The target was an ImmA/IrrE family metallo-endopeptidase from Galactobacter valiniphilus, possibly a single domain of the full protein, and the binder was a helical minibinder of 87 residues. Every structure and every change in binding described here came from computation, and none was confirmed by measurement.

Target sequence: MRWLSGVDHIVMPLTPGLHGLTDGRTFIATRIGLTKTEEGCAVMHEIVHVLLGHDGHQPQAIEREVREIAAQMLIPIGELEKELCWASSEGELADSLGVTVAVLRDRLNLPDARALMERAHFQEWT

Starting binder: DYPIEVLKRLLDFFERNKGNEEFKEQVRKAIEKLENGEASKEDIREIIIVLGQIFFHLLMHYGDDDPEVAELAAEIFEAMWELAKRL

Modelled complex:
């Protein structure tokens, strides 16, 4: 992607379950064979690592923070509010927001989204 | 200040292209906070998140088709990176 300004985007084989990786400064890799949605989510996750200067393996608490920031970037609270009231399933909501279910779950666990769901008297799908 | 310059270019872009009103308001507030010199680290983190939202929006809706959009996306990334250094 030319928009990464000095950071190379590489599409390559990665182990199953690993959608992306980065060295934190020179490249972002995404797994070959991802859907467009999966690739977008993976790119944003790795961009957050680059922004925060992560140059290798990170502890679980830091990886959770990365997921939280990426989820906020991928799902603005206003878009969540608009789609939440009509979606019939977690999968349908994720599709309408253009994100993976995993990213949606990360987003819904954040305080602002929880408060939104409480104000709307939202009941989880089952 | 480079992040402020990028935010002003985004505001101009959204004004000319009848862009998302929520993004426009968030950009105006970001400019105000940065120009006043009173942006806390939490304010800066929030501005980075808004820039990320705009970056993703541009990638999803325009891609490489519009040279102005492609340049804005690159500038947004650099602005986010510059702001992140202040955390």
């Amino acid at each position: 992607m030319r928009w990464l300004s000095g950071v190379d985007h590489i599409v390559m084989p990665l182990t199953p379950g690993l959608h992306g990786l980065t060295d934190g400064r020179t490249f972002i890799a995404t797994r070959i064979g991802l859907t467009k949605t999966e690739e977008g989510c993976a790119v944003m996750h790795e961009i957050v690592h680059v922004l925060l200067g992560h140059d290798g393996h990170q502890p679980q608490a830091i990886e959770r923070e990365v997921r939280e920031i990426a989820a906020q970037m991928l799902i603005p609270i206003g878009e969540l509010e608009k789609e939440l009231c009509w979606a019939s399933s977690e999968g349908e909501l994720a599709d309408s927001l253009g994100v993976t279910v995993a990213v949606l779950r990360d987003r819904l666990n954040l305080p602002d989204a929880r408060a939104l769901m409480e104000r709307a008297h939202f009941q989880e799908w089952t | 200040d480079y992040p402020i310059e990028v935010l002003k270019r985004l505001l101009d872009f959204f004004e000319r292209n009848k862009g998302n009103e929520e993004f426009k308001e968030q950009v105006r507030k970001a400019i105000e906070k940065l120009e006043n010199g009173e942006a806390s680290k939490e304010d800066i983190r929030e501005i980075i998140i808004v820039l990320g939202q705009i970056f993703f929006h541009l990638l999803m809706h325009y891609g490489d088709d519009d040279p102005e959009v492609a340049e804005l996306a690159a500038e947004i990334f650099e602005a986010m990176w510059e702001l992140a250094k202040r955390l």

The site combined the target's N-terminal loop (Trp3, Leu4, Ser5, Val7), a nonpolar helical face (Met44, Ile47, Val50, Leu51) and the stretch from Gln72 to Pro76. The starting binder covered it mainly with its third and fourth helices.

## Trial 1: G52R + A70M

Checked in silico, G52R + A70M looked like a severe downgrade from the starting design. The binder's Gly52, in helix 3, had only grazed the target's Met44 and Met73, while Ala70, in helix 4, had rested against Trp3 and hydrogen-bonded to it through the backbone. The variant could not be placed reliably on the target. Long side chains may have crowded the interface, but neither substitution was tested alone.

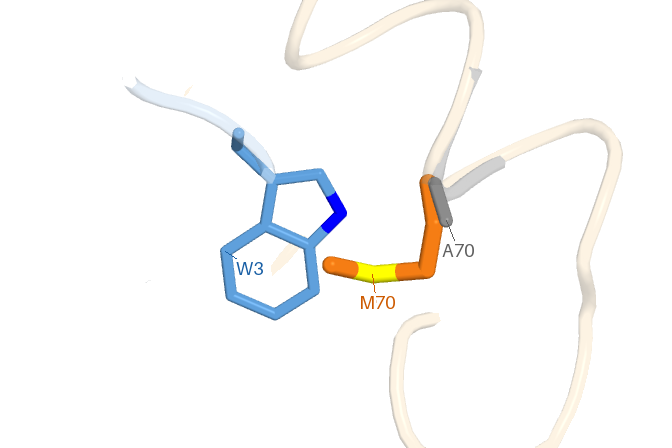
A70M beside the target's Trp3, with the variant laid onto the earlier design's pose, the old side chain in gray, the new one in orange and the target in blue. The close-ups each come from a single predicted structure, whose polar contacts are dashed; the text follows the consensus of the predictions, so the two can differ.

## Trial 2: Q53R + F77Q

Compared with the best design so far, the Q53R + F77Q variant was predicted to bind far more weakly. The binder's Gln53, in helix 3, had hydrogen-bonded to the backbone of the target's Gln72 and lain against Met73 and Pro76. Phe77, in helix 4, had covered the target's Leu4, Val7 and Ile47. No dependable binding arrangement emerged. A polar amide is a poor replacement for a ring on such a greasy patch, though the arginine may have shared the blame.

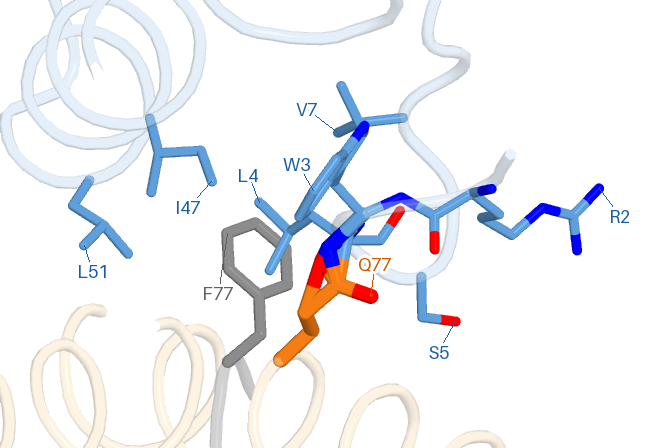
F77Q shown with the target's Leu4, Val7, Ile47 and neighboring residues.

## Trial 3: E22M + R45A

By the calculation, E22M + R45A appeared neutral for binding. The binder's Glu22, in helix 2, had sat near the like-charged target Glu79; methionine removed that pairing and just brushed Pro76. Ala45, in helix 3, lost the arginine's faint contact with the target's Glu65 and Ile69, while the binder's Ile49 picked up Met73. These edge positions seemed to matter little, unless their effects canceled.

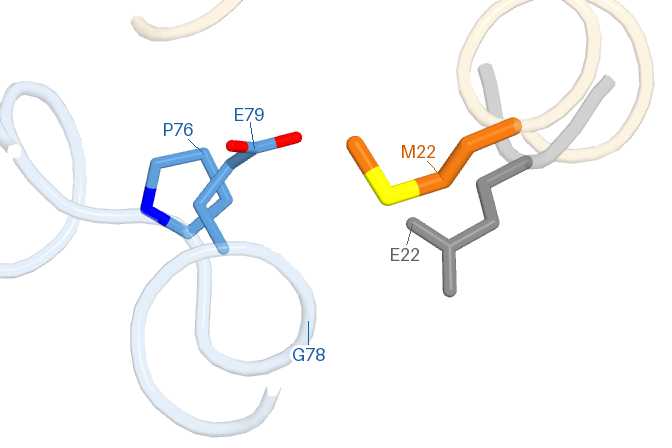
E22M shown with the target's Pro76, Gly78 and Glu79.

## Trial 4: N20H

The N20H variant was set against the best design so far, and its predicted binding was indistinguishable. Neither asparagine nor histidine at this binder loop position made lasting contact with the target. Elsewhere, the binder's Ala73 slipped off the target's Trp3 at no evident cost.

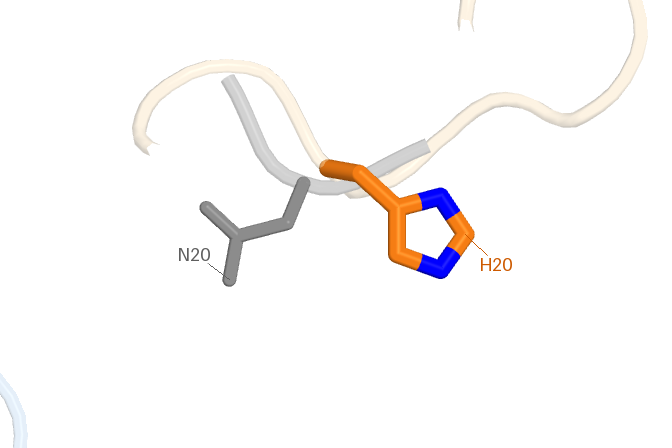
N20H, with no target residue close enough to be drawn.

## Trial 5: I49P + A74Q

When modelled, I49P + A74Q looked like a major step down in binding. The binder's Ile49 had leaned on the target's Gln72, and Ala74 on Trp3, but the variant's position on the target was too uncertain to assign new contacts. Proline lacks the backbone NH that a helix needs, so distortion of helix 3 at position 49 was a plausible cause, although the pairing left that unproven.

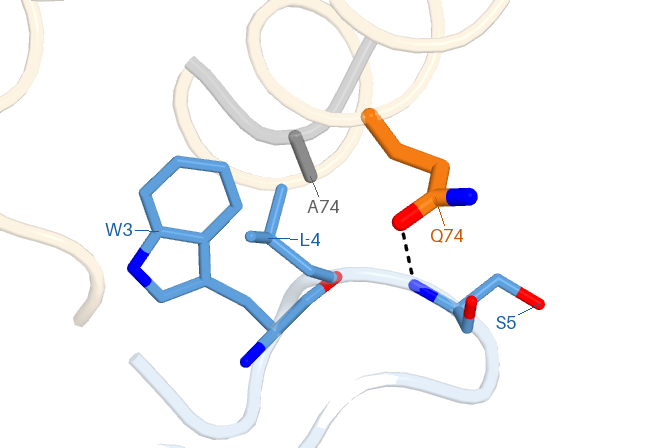
A74Q shown with the target's Trp3, Leu4 and Ser5.

## Trial 6: A70P + E78K

The A70P + E78K variant and the best design so far were predicted to bind about equally. In binder helix 4, Pro70 gave up the backbone hydrogen bond to the target's Trp3, and Lys78 gave up the glutamate's hydrogen bond to Ser5, each keeping only a glancing contact. The binder's Asp64 also left Trp3, while Phe77 gained Ser5. Neither hydrogen bond seemed essential. Proline may have been tolerated here because it sat near the start of its helix, where it disturbs less.

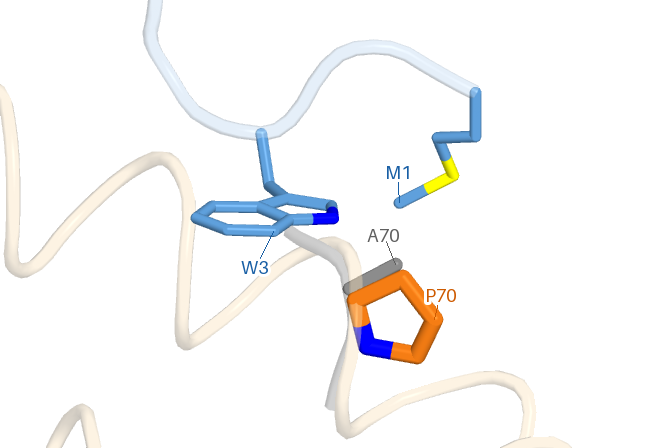
A70P shown with the target's Met1 and Trp3.

## Trial 7: R45T + Q53R

In the prediction, R45T + Q53R appeared to compromise binding severely. The binder's Thr45 lost the weak contact with the target's Glu65 and Ile69, but Arg53 kept the hydrogen bond to the Gln72 backbone and still lay against Met73 and Pro76. The binder's Ile49, Phe56 and Met60 even gained the target's Met73, Gly40 and Lys36, respectively, so the contacts did not explain the result.

Suspicion fell on Q53R, which had now featured in two large predicted losses, whereas removing Arg45 had been tolerated in trial 3. Still, threonine favors helices less than alanine does and could have contributed.

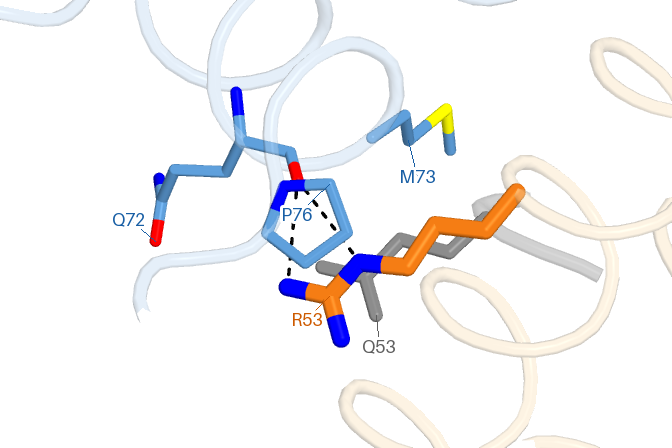
Q53R shown with the target's Gln72, Met73 and Pro76.

## Trial 8: E22D

Measured against the best design so far only by computation, the E22D variant showed no difference in binding. The shorter acid drew the binder's charge away from the target's Glu79 and formed no stable contact of its own. Together with trial 3, this suggested that the nearby like charges had cost little.

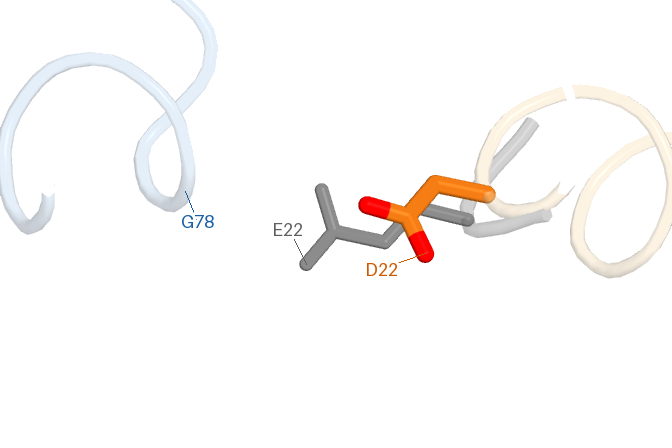
E22D shown with the target's Gly78.

## Trial 9: E22D + G63P

Checked in silico, E22D + G63P looked like a wash. This time the binder's Asp22 stayed near the target's Glu79 and formed a salt bridge with Lys82. In the loop after helix 3, Pro63 lost the glycine's slight contact with the target's Trp3, and the binder's Leu59, Asp64 and Ala73 also came away from that ring. The salt bridge may have offset those losses, or both effects may have been small.

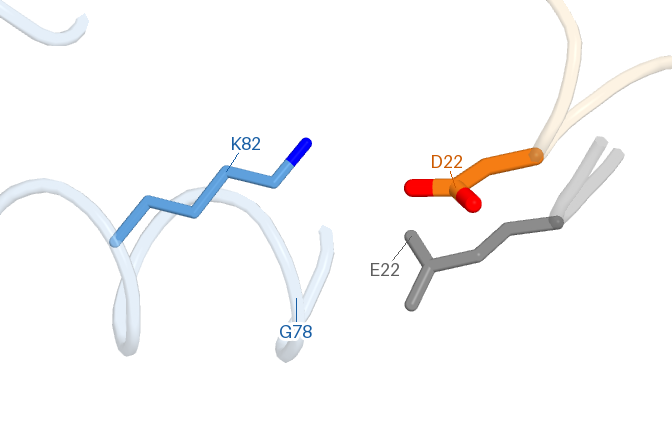
E22D shown with the target's Gly78 and Lys82.

## Trial 10: S40T

The S40T variant was expected to bind about as well as the best design so far, which was still the starting sequence. Position 40 lay in a binder loop, and neither serine nor threonine engaged the target, so the added methyl group presumably had nothing to act on.

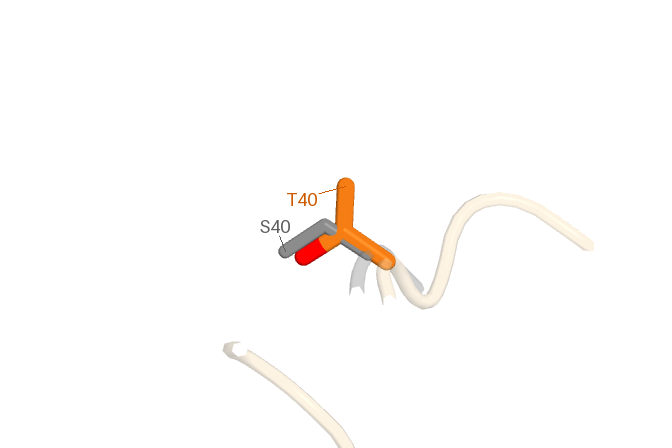
S40T, with no target residue near enough to appear.

## Trial 11: L59M + A74Q

By the calculation, L59M + A74Q appeared to boost binding. In binder helix 3, Leu59 had rested on the target's Trp3; the longer, more flexible methionine kept that contact and also reached Met1 and Met44. In helix 4, Gln74 stayed against Trp3 and added a hydrogen bond to the backbone of the target's Arg2, which alanine's methyl group could not make. The binder's Phe56 gained the target's Gly40, while Asp64 lost Trp3.

The pair probably held the target's N-terminal loop more securely, though the credit could not be divided. Both substitutions were carried forward in the new best design. The result also pointed to I49P as the likelier problem in trial 5.

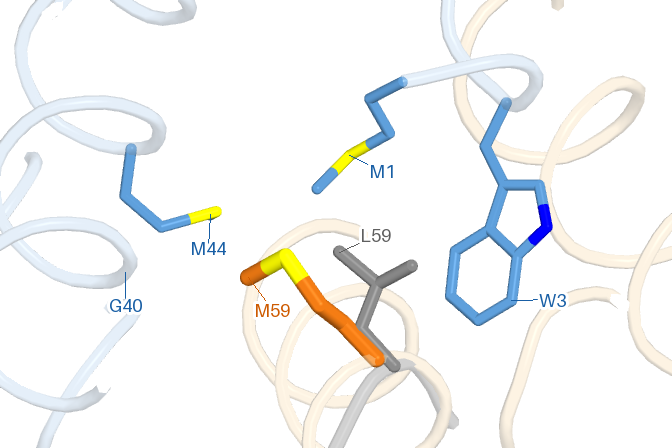
L59M shown with the target's Met1, Trp3, Gly40 and Met44.

## Trial 12: Q74Y

The Q74Y variant was set against the new best design, and its predicted binding was inferior. The binder's Tyr74 left the target's Trp3 and the Arg2 backbone to lie against Ser5 and hydrogen-bond with it. The binder's Phe55 lost the target's Leu4, although Asp64 regained Trp3 and Phe77 gained Ser5. The rigid ring apparently could not follow the glutamine's path, and the bond to Ser5 seemed a poor exchange.

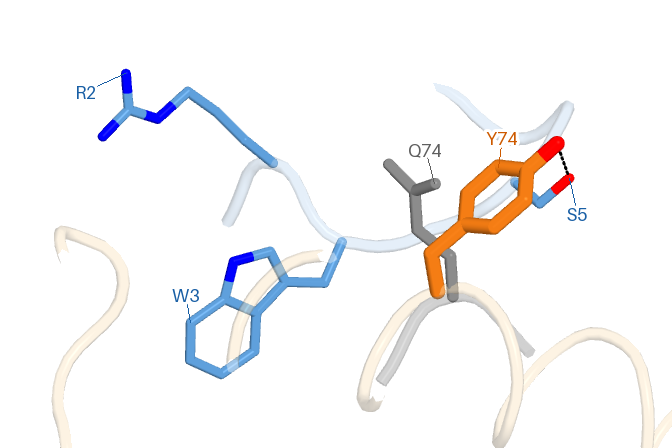
Q74Y shown with the target's Arg2, Trp3 and Ser5.

## Trial 13: F56L

When modelled, F56L looked like a downgrade in binding. The binder's Phe56, in helix 3, had spanned the target's Gly40, Met44 and Leu74. Leucine kept the latter two and added Met73, but missed Gly40. The binder's Phe55 also lost the target's Met44 and Ile47, and Met59 lost Met1, while Phe77 gained Leu51. A flat ring can lie close over a helical glycine, and the smaller, branched leucine may have seated helix 3 less well.

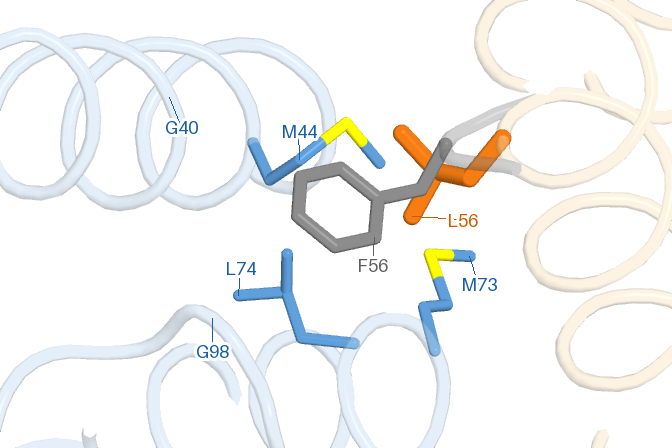
F56L shown with the target's Gly40, Met44, Met73, Leu74 and Gly98.

## Trial 14: Y62F

The Y62F variant and the best design so far were predicted to bind much the same. Tyr62, in a binder loop, had only skimmed the target's Trp3, and phenylalanine made no persistent contact. The hydroxyl seemed dispensable.

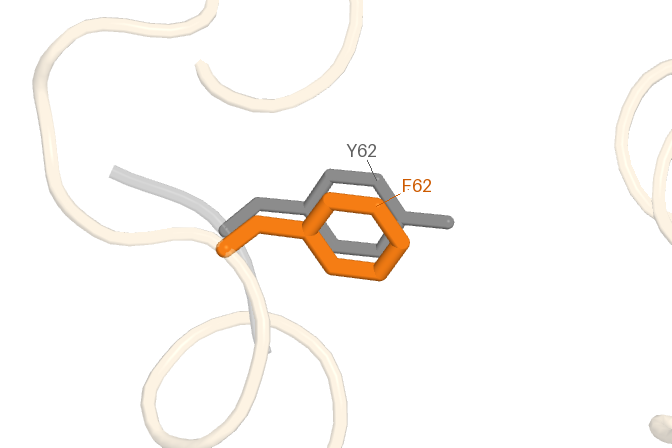
Y62F, with no target residue within drawing range.

## Trial 15: M59T + Q74W

In the prediction, M59T + Q74W appeared to weaken binding greatly. The binder's short Thr59 lost the target's Trp3 and Met44 and scarcely reached Met1. Trp74 shifted to Leu4 and Ser5, abandoning Trp3 and the hydrogen bond to Arg2. The binder's Val69 and Ala73 also left Trp3, and Phe56 left Gly40. Like tyrosine, tryptophan at 74 turned toward Ser5, and shortening position 59 probably compounded the damage, though their shares were unknown.

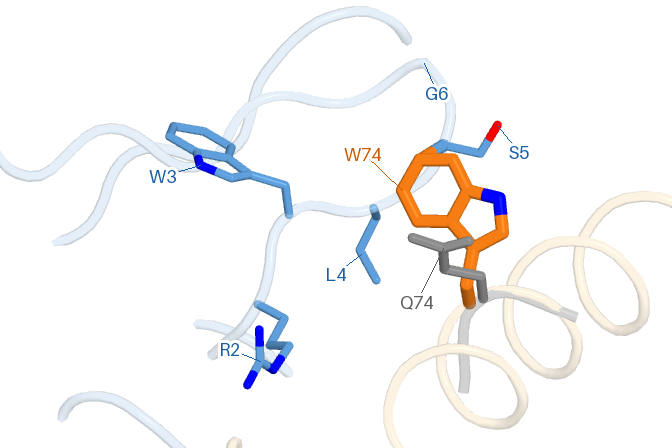
Q74W shown with the target's loop from Arg2 to Gly6.

## Trial 16: F55M + G63V

Set against the best design so far, the F55M + G63V variant had poorer computed binding. The binder's Phe55, in helix 3, had bridged the target's loop (Trp3, Leu4) and helix (Met44, Ile47); methionine kept only Trp3 and Met44. Val63 lost the glycine's light contact with Trp3. Elsewhere, the binder's Phe56 lost Gly40, Val69 lost Trp3 and Gln74 lost its bond to Arg2, while Met80 gained the target's Met73. Because proline had been tolerated at 63, the missing ring was the likelier cause, but it was not isolated.

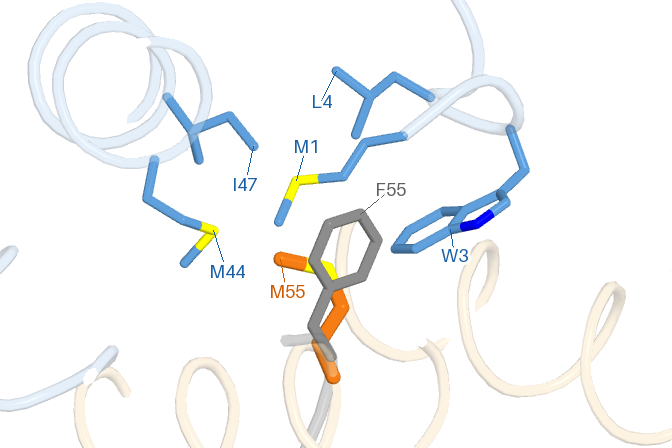
F55M shown with the target's Met1, Trp3, Leu4, Met44 and Ile47.

## Trial 17: W81R

Checked in silico, W81R looked like an upgrade in binding, and it was kept. The binder's Trp81, in helix 4, had covered the target's Val7, Val50 and Leu51. Arginine retained only Leu51, presumably through its aliphatic stem, while the binder's Phe77 extended onto Val50. Removing the bulky indole may have let Phe77 settle better, but the contacts explained the gain only in part, and no salt bridge appeared.

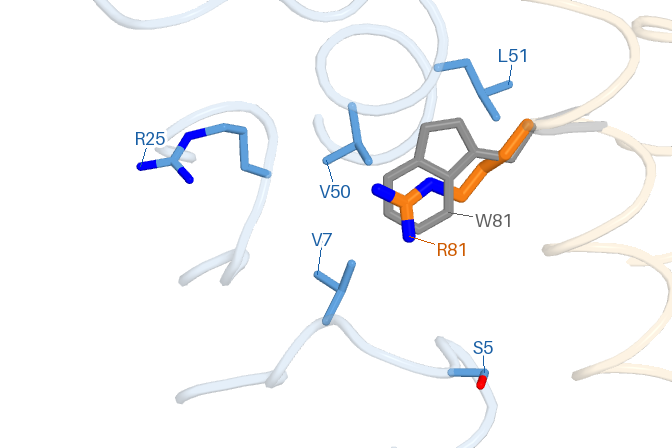
W81R shown with the target's Ser5, Val7, Arg25, Val50 and Leu51.

## The resulting design

The best design overall carried L59M + A74Q + W81R. It was predicted to bind better than the start, and its interface was modelled with confidence.

Final binder: DYPIEVLKRLLDFFERNKGNEEFKEQVRKAIEKLENGEASKEDIREIIIVLGQIFFHLMMHYGDDDPEVAELAQEIFEAMRELAKRL

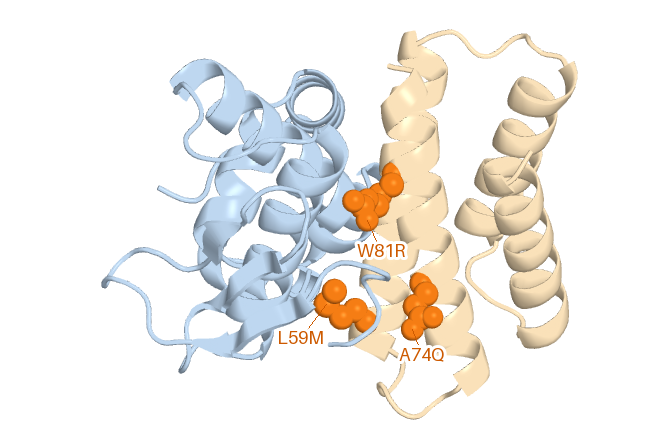
The whole final complex, with the target in pale blue, the binder in pale orange and the side chains that differ from the start as orange spheres.

## What the target favored

The predictions favored a nonpolar core that joined the target's N-terminal loop to its helices. The binder's Phe55 bridged Trp3 and Leu4 to Met44 and Ile47, Phe56 covered Gly40, Met44 and Leu74, and Phe77 covered Leu4, Val7, Ile47 and Val50. The case for an aromatic ring was clearest at 56, since 55 and 77 were changed only in pairs.

Around the target's Trp3, the favored combination was a long, flexible nonpolar residue at binder position 59 and a glutamine at 74 that could reach the Arg2 backbone. Glutamine at 53 remained the safer partner for the target's Gln72, and arginine was preferred to tryptophan at 81, beside Leu51. Changes at binder positions 20, 22, 40 and 62 offered no predicted gain.

The predictions argued against aromatic residues at 74 and leucine at 56. On the less certain evidence of paired substitutions, they also argued against proline at 49, arginine at 53, methionine at 55, threonine at 59, glutamine at 77, and enlarging 52 and 70 together.